The target is an XRE family transcriptional regulator from Hymenobacter.

Target sequence: MTVSYADTLLYAQGRLKMLGNGELKPFCEAHQLTYTNVVNLKNGKLKRDEPRLVQRVLASLGIPAQLLRFPLTGKTTWFVLPDAQALASFQTQLTFLTAPKL

Starting nanobody, numbered sequentially along the chain: QVQLQESGGGLVQPGGSLRLSCAASGSISSFFQLGWYRQAPGKQRELVAAIYSNGDTRYADSVKGRFTISRDNAKNTVYLQMNSLKPEDTAVYYCTALPFTSITYYWGQGTQVTVSS

Predicted structure:
Amino acid sequence: MTVSYADTLLYAQGRLKMLGNGELKPFCEAHQLTYTNVVNLKNGKLKRDEPRLVQRVLASLGIPAQLLRFPLTGKTTWFVLPDAQALASFQTQLTFLTAPKL
Amino acid sequence: QVQLQESGGGLVQPGGSLRLSCAASGSISSFFQLGWYRQAPGKQRELVAAIYSNGDTRYADSVKGRFTISRDNAKNTVYLQMNSLKPEDTAVYYCTALPFTSITYYWGQGTQVTVSS
């Protein structure tokens, strides 16, 4: 079961936004991510699609690399989930992560 | 590794209140999300309330303004205060925890909430 690049990006952004103040830089250091690139990803400042960066961030958040697939010839990053239950869980988490703050 | 145990369920009349508690066997400060799912008879489980590691809370539209999630890290306990209960809130309520580096929840065994005259 696949998820679009757009929804994958929103999920990564949502997870990063829920980190506490001052936790993003240690997170990047622990996972060998370039801090400025991750800040730009988090804040929607990337000038182009960056599927490899999104994939690395999601892997660092504990998503197995086997679930993150790129078509060999495609321009779309795939978030491949093992079953319908995993897809439902992802969709629920995405809805909550993107909901307006009250 | 982490065990979650709910309590506080029961039978209550419409308009009433209940407070659910969830005791964790480990530190709850180590989780990205703590939450409450519910499953009504014949329906899929739904996430009704979540609290995140940064302190933010989120609610399903069907419970906004009536339910409040909170946590006490010192007691390793998560709470769900349920006010203005309706028959539609009748369900088994599950405490859940999502680790920082996972997409897979830990689940409690569930507690029954029945809202009926």

All structures and binding outcomes here are predictions, with no measured affinities behind them.

The first candidate carries Y52F in the binder's CDR2 and is predicted to bind more weakly than the starting design. Binder Tyr52 rests against target Met18 and Leu97, whereas Phe52 meets target Phe96 in a shifted pose, and framework Leu47 and Ala50 lose their contacts. Only a hydroxyl is removed, which suggests that it helps to position the ring.

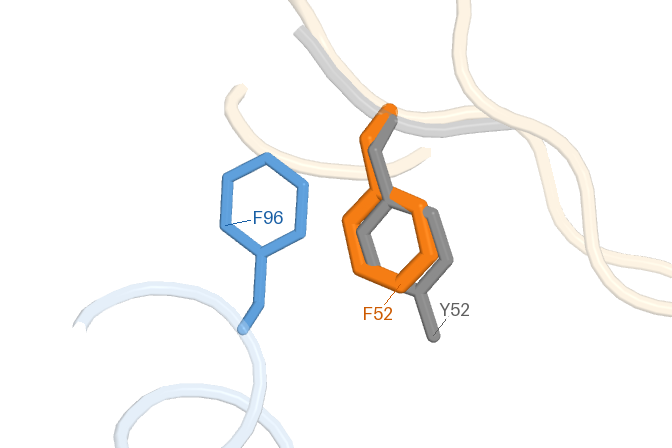
Y52F near target Phe96, with the old binder laid onto the new pose, the old side chain in gray, the new one in orange and target residues in blue. The close-ups each come from a single predicted structure, whose polar contacts are dashed; some don't hold up in repeat predictions, and the text doesn't count them.

Pairing Y52F with R58Q, also in CDR2, makes predicted affinity decrease sharply from the start. Binder Arg58 originally lies against target Phe96 and Lys101 and hydrogen-bonds to the backbone of Phe96 and Ala99. The shorter, neutral glutamine may be unable to do the same, but no reliable pose emerges to show what is lost.

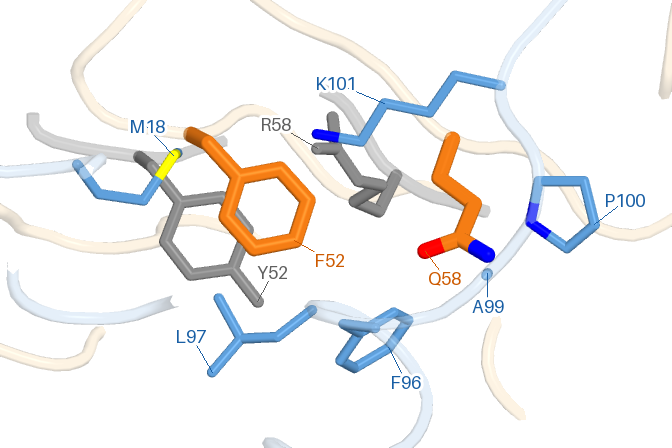
Y52F and R58Q with target Met18, Phe96, Ala99 and Lys101.

With the CDR2 mutations Y52I and N54M, the nanobody is expected to be a much weaker binder than the start. Both original residues touch target Met18, and binder Asn54 also shares a main-chain hydrogen bond with it. Reshaping two side chains around one methionine may spoil the fit, though this candidate cannot be placed with confidence.

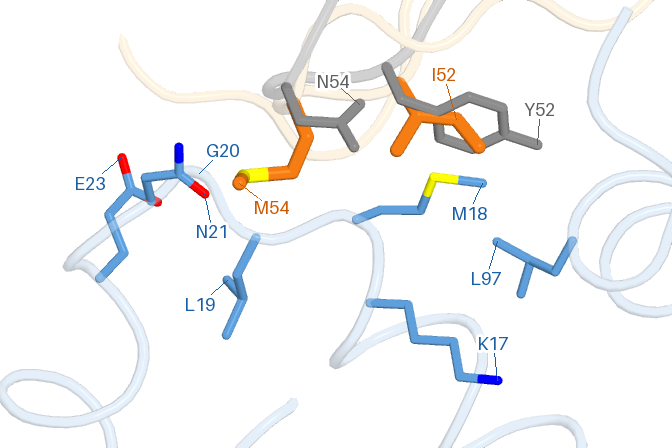
Y52I and N54M laid onto the earlier design's pose, near target Met18, Leu19 and Leu97.

The CDR3 mutation L98T is predicted to impair binding relative to the start. Leucine and threonine both only graze target Gln93, so direct contacts explain little. Further along the loop, binder Ser102 loses its main-chain hydrogen bond with target Leu61, while binder Ile103 gains one to target Gln93. The smaller, β-branched side chain may alter how the loop sits.

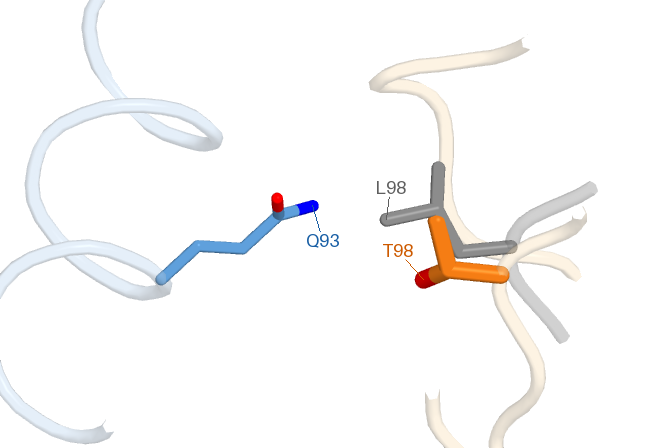
L98T beside target Gln93.

T104Y, also in CDR3, is predicted to improve binding over the start. Binder Thr104 has no consistent partner, but Tyr104 reaches target Asp83, Gln85 and Ala86 and hydrogen-bonds to Asp83. Its ring plausibly covers the beginning of a helix while offering a polar group to a polar surface. That appears to outweigh lost packing between binder Ala50 and target Phe96, and between binder Asp56 and target Lys101. This candidate becomes the current lead.

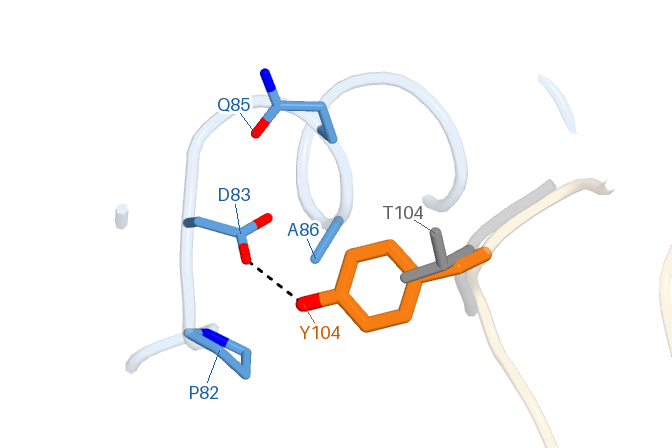
T104Y with target Pro82, Asp83, Gln85 and Ala86.

When Y52F is added to this lead, the modelled interface deteriorates. The ring keeps target Met18 but exchanges Leu97 for Phe96, the pose shifts, and binder Ser53 no longer hydrogen-bonds to the backbone of target Met18. A similar result in two backgrounds supports a positioning role for the hydroxyl, although it has no evident hydrogen-bond partner on the target in either.

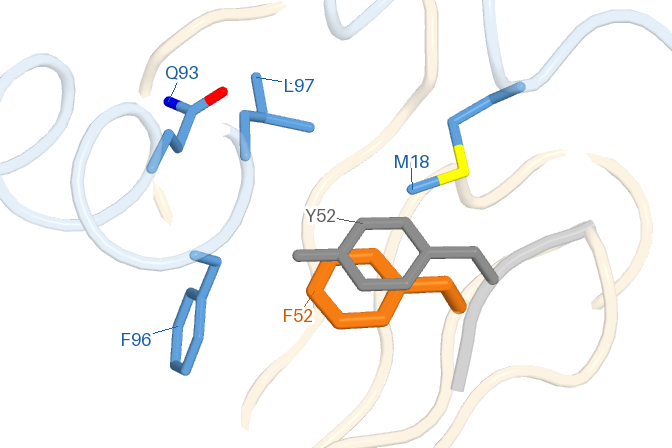
Y52F with target Met18, Gln93, Phe96 and Leu97.

A candidate carrying L98P in CDR3 is predicted to bind far more weakly than the current lead. Proline touches target Gln93, as leucine does in the lead, so that contact does not account for the drop. Elsewhere, target Phe96 loses its packing with binder Arg58 and meets binder Gln33 and Tyr37. Proline restricts the backbone and lacks an amide hydrogen, which could distort the base of the loop.

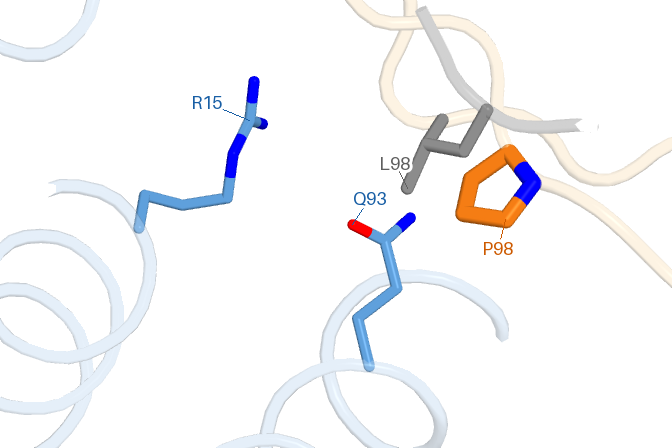
L98P with target Arg15 and Gln93.

Combining Y52F with N54S in CDR2 gives a large decrease in predicted affinity. Ser54 stays against target Met18, as Asn54 does, while Phe52 again trades target Leu97 for Phe96. In CDR3, binder Phe100 leaves target Leu19 and binder Ser102 loses its bond with target Leu61. The behavior of Phe52 is familiar, but this pair does not show what serine would do alone.

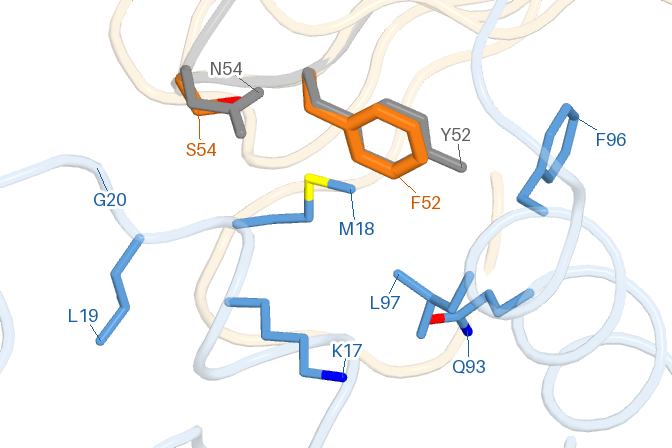
Y52F and N54S with target Met18, Leu19, Phe96 and Leu97.

Y52S in CDR2 and F100N in CDR3 together are expected to make a much weaker binder. Ser52 only brushes target Met18 and does not reach Leu97. Asn100 retains the backbone hydrogen bond to target Arg15 but gives up the contacts that Phe100 makes with target Leu19, Phe27 and Leu61. Small polar groups probably cover these hydrophobic patches poorly, though the cost cannot be divided between the mutations.

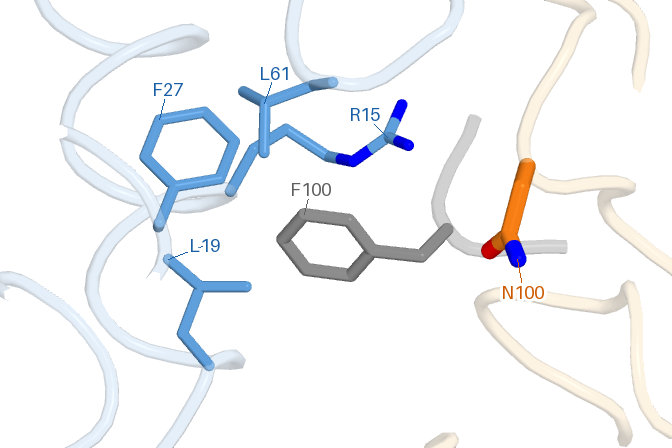
F100N with target Arg15, Leu19, Phe27 and Leu61.

With R58M in CDR2, predicted affinity decreases. In the current lead, binder Arg58 hydrogen-bonds to the backbone of target Phe96, Leu97 and Ala99 and lies against Phe96 and Lys101. Methionine keeps only the packing against Phe96, and the pose moves. Carbonyl groups at the end of a helix are natural partners for a guanidinium group, and methionine has no side-chain donor to offer them.

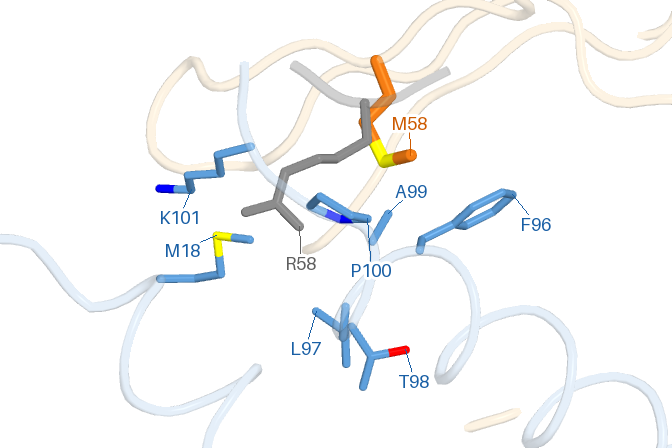
R58M with target Phe96, Leu97, Ala99 and Lys101.

The CDR3 mutation S102L is predicted to impair binding. The backbone of binder Ser102 hydrogen-bonds to target Arg15 and Leu61, whereas Leu102 makes no lasting contact. Its neighbors suffer too, as binder Phe100 parts from target Leu19 and binder Ile103 from target Ile63. Because the lost bonds belong to the main chain, serine's advantage may be that it is small enough to let the loop approach closely.

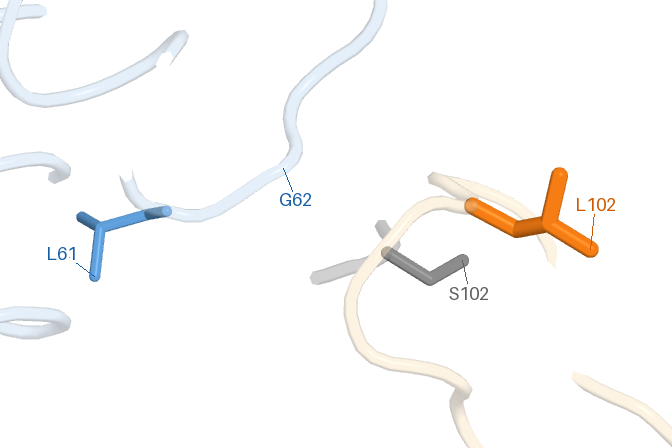
S102L with target Leu61 and Gly62.

The candidate with S53A and N54S in CDR2 is predicted to bind more tightly than the current lead. Ala53 gives up serine's hydrogen bond to the backbone of target Met18 and only skims Met18 and Leu19. Ser54 keeps the packing against Met18 and restores a main-chain bond to it that is present at the start but absent from the T104Y design. Binder Phe32 also gains target Leu19, and binder Ala50 regains target Phe96. Two smaller residues may let the turn settle better, although neither can be credited alone. Both join T104Y in the current lead.

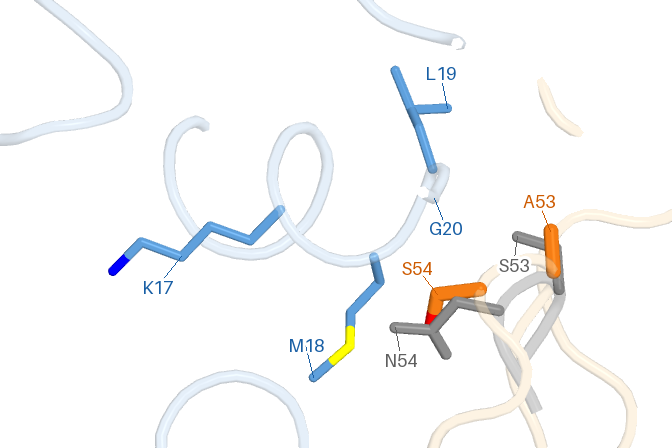
S53A and N54S with target Lys17, Met18, Leu19 and Gly20.

On adding R58K in CDR2 and L98N in CDR3 to the new lead, the modelled interface deteriorates markedly. Lys58 still touches target Phe96 but loses Ala99 and Lys101, including the hydrogen bond to Ala99. Asn98 replaces packing against target Gln93 with a hydrogen bond, while binder Ser102 loses its bond to target Arg15. Conserving a charge and adding a polar contact evidently do not suffice here.

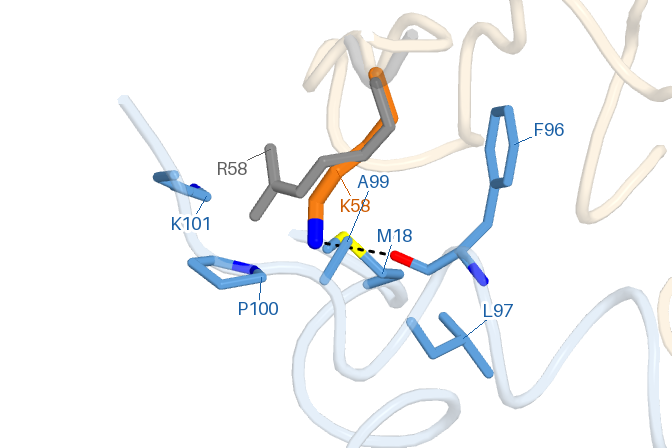
R58K with target Phe96, Leu97, Ala99 and Lys101.

With A53Y and S54T in CDR2, the nanobody is expected to be a weaker binder. Tyr53 lies against target Met18 and hydrogen-bonds to its backbone, which is more than alanine does, but Thr54 loses the main-chain bond to that residue. Binder Phe32 and Phe100 both leave target Leu19, and binder Pro99 loses its bond to target Arg15. Extra bulk in this turn may gain local contact at the expense of the adjoining loops.

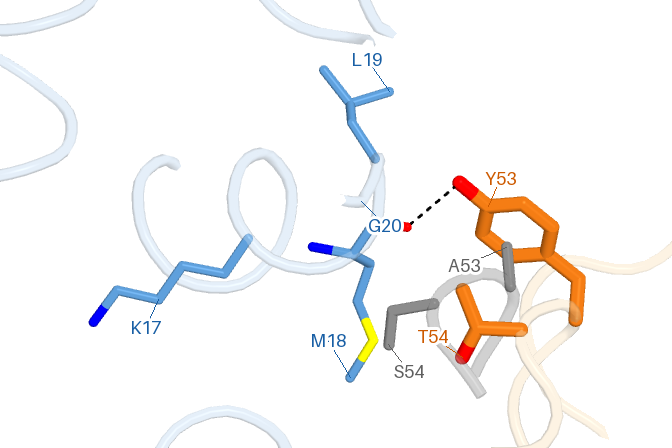
A53Y and S54T with target Lys17, Met18, Leu19 and Gly20.

Two CDR3 mutations, L98S and S102R, are predicted to impair binding severely. Ser98 retains only a marginal contact with target Gln93, and Arg102 finds no stable partner in place of serine's backbone bonds to target Arg15 and Leu61. Binder Pro99 also loses its bond to Arg15. The result agrees with the single mutations at these sites, which suggest a preference for leucine at 98 and little room at 102.

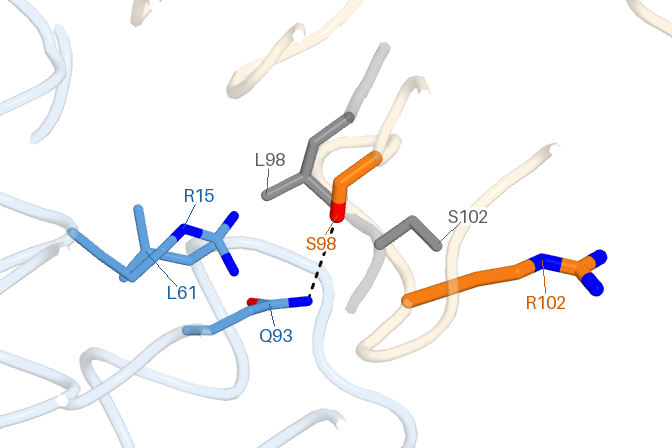
L98S and S102R with target Arg15, Leu61 and Gln93.

For Y59I in CDR2 with I103V in CDR3, predicted affinity decreases greatly. Ile59 loses the tyrosine's contact with target Leu102. Val103 keeps its backbone bonds to target Ser89 and Gln93 and its contact with Ala86, but it meets Leu67 instead of Ile63 and Phe90. Both side chains are smaller than those they replace, so lost hydrophobic reach is a plausible cause at either site.

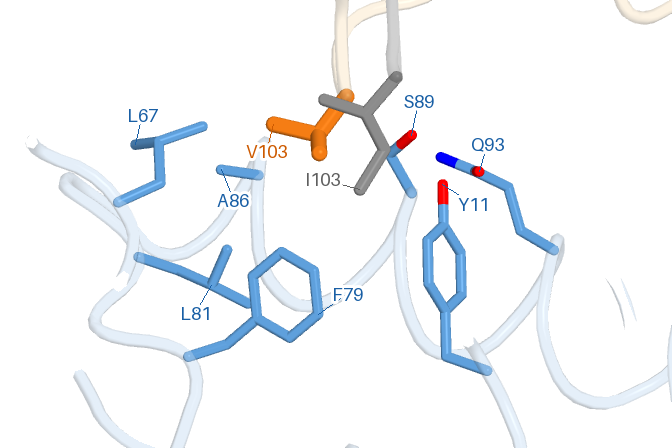
I103V with target Leu67, Ala86, Ser89 and Gln93.

A candidate bearing T101Y in CDR3 is predicted to bind more weakly. Binder Thr101 sits loosely near target Arg15, His31 and Ser60 to Gly62, whereas Tyr101 rests against target Phe27 and Leu61. Binder Gln33 and Tyr52 also gain hydrogen bonds to target Gln93. However, binder Phe32, Ala50 and Pro99 lose their respective contacts with target Leu19, Phe96 and Arg15, suggesting that accommodating the ring disturbs more valuable interactions.

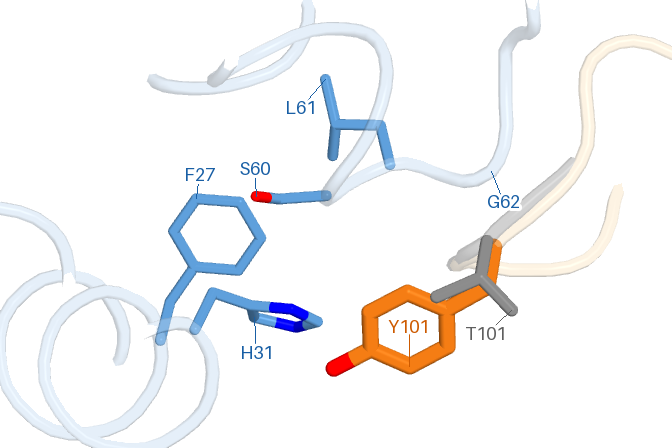
T101Y with target Phe27, His31, Ser60, Leu61 and Gly62.

R58K in CDR2 combined with P99E in CDR3 is expected to give a far weaker binder than the current lead. Here Lys58 does hydrogen-bond to the backbone of target Phe96 and Ala99, though it no longer packs against Ala99 or Lys101. Glu99 loses proline's backbone bond to target Arg15 and forms no salt bridge in its place, and binder Ser54 loses its bond with target Met18. Proline may hold CDR3 in a suitable shape, but neither mutation is tested alone.

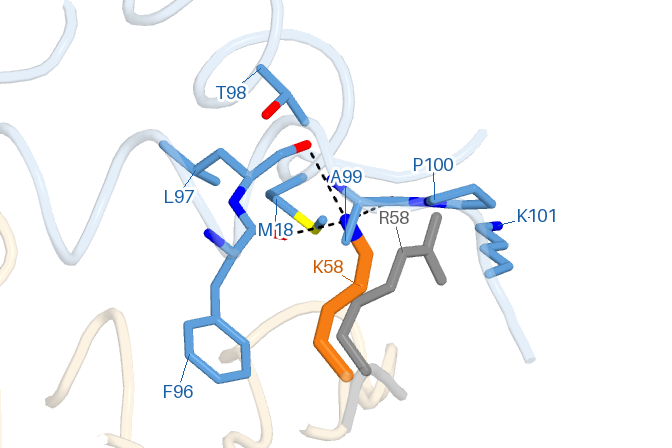
R58K with target Phe96, Leu97, Ala99 and Lys101.

The best design overall carries S53A, N54S and T104Y. It is predicted to bind far more tightly than the starting nanobody, and its interface is modelled with confidence.

Final sequence: QVQLQESGGGLVQPGGSLRLSCAASGSISSFFQLGWYRQAPGKQRELVAAIYASGDTRYADSVKGRFTISRDNAKNTVYLQMNSLKPEDTAVYYCTALPFTSIYYYWGQGTQVTVSS

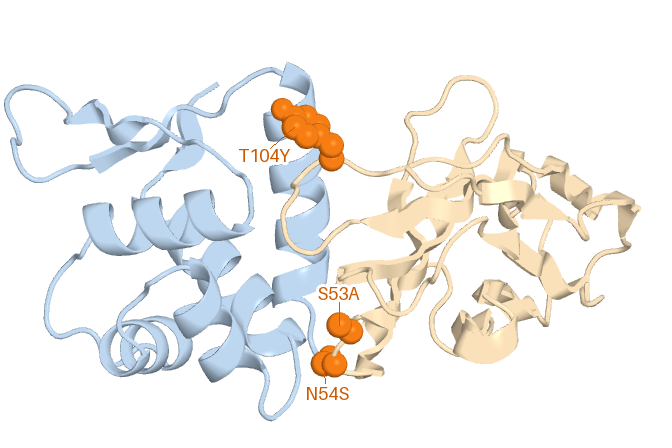
The whole final complex, with the target in pale blue, the binder in pale orange and the side chains changed by S53A, N54S and T104Y as orange spheres.

The predictions favor a binder that covers this target's hydrophobic patches while hydrogen-bonding to its exposed backbone. Around target Met18, Leu19 and Leu97, the cover comes from the binder's aromatic Phe32, Tyr52 and Phe100, with tyrosine preferred even to phenylalanine at 52 and the small pair Ala53 and Ser54 in the adjacent turn. Target Phe96 is met by binder Leu47, Ala50 and Arg58, and the arginine also bonds to the backbone just beyond the helix. In CDR3, the favored arrangement keeps Leu98 and Pro99, a small Ser102 whose backbone reaches target Arg15 and Leu61, and Ile103 against target Ile63, Ala86 and Phe90. Tyrosine at binder position 104 extends the interface to target Asp83, Gln85 and Ala86, and is the only mutation predicted to help on its own.

The models disfavor removing the hydroxyl of binder Tyr52 or the guanidinium of Arg58, replacing Leu98 with proline or a small polar residue, and adding bulk at 101, at 102 or across 53 and 54. Candidates that shrink Phe100 or Ile103 also fare poorly, although each carries a second mutation. New contacts appear most useful when they leave the existing hold on target Arg15, Met18, Leu19 and Leu61 largely intact.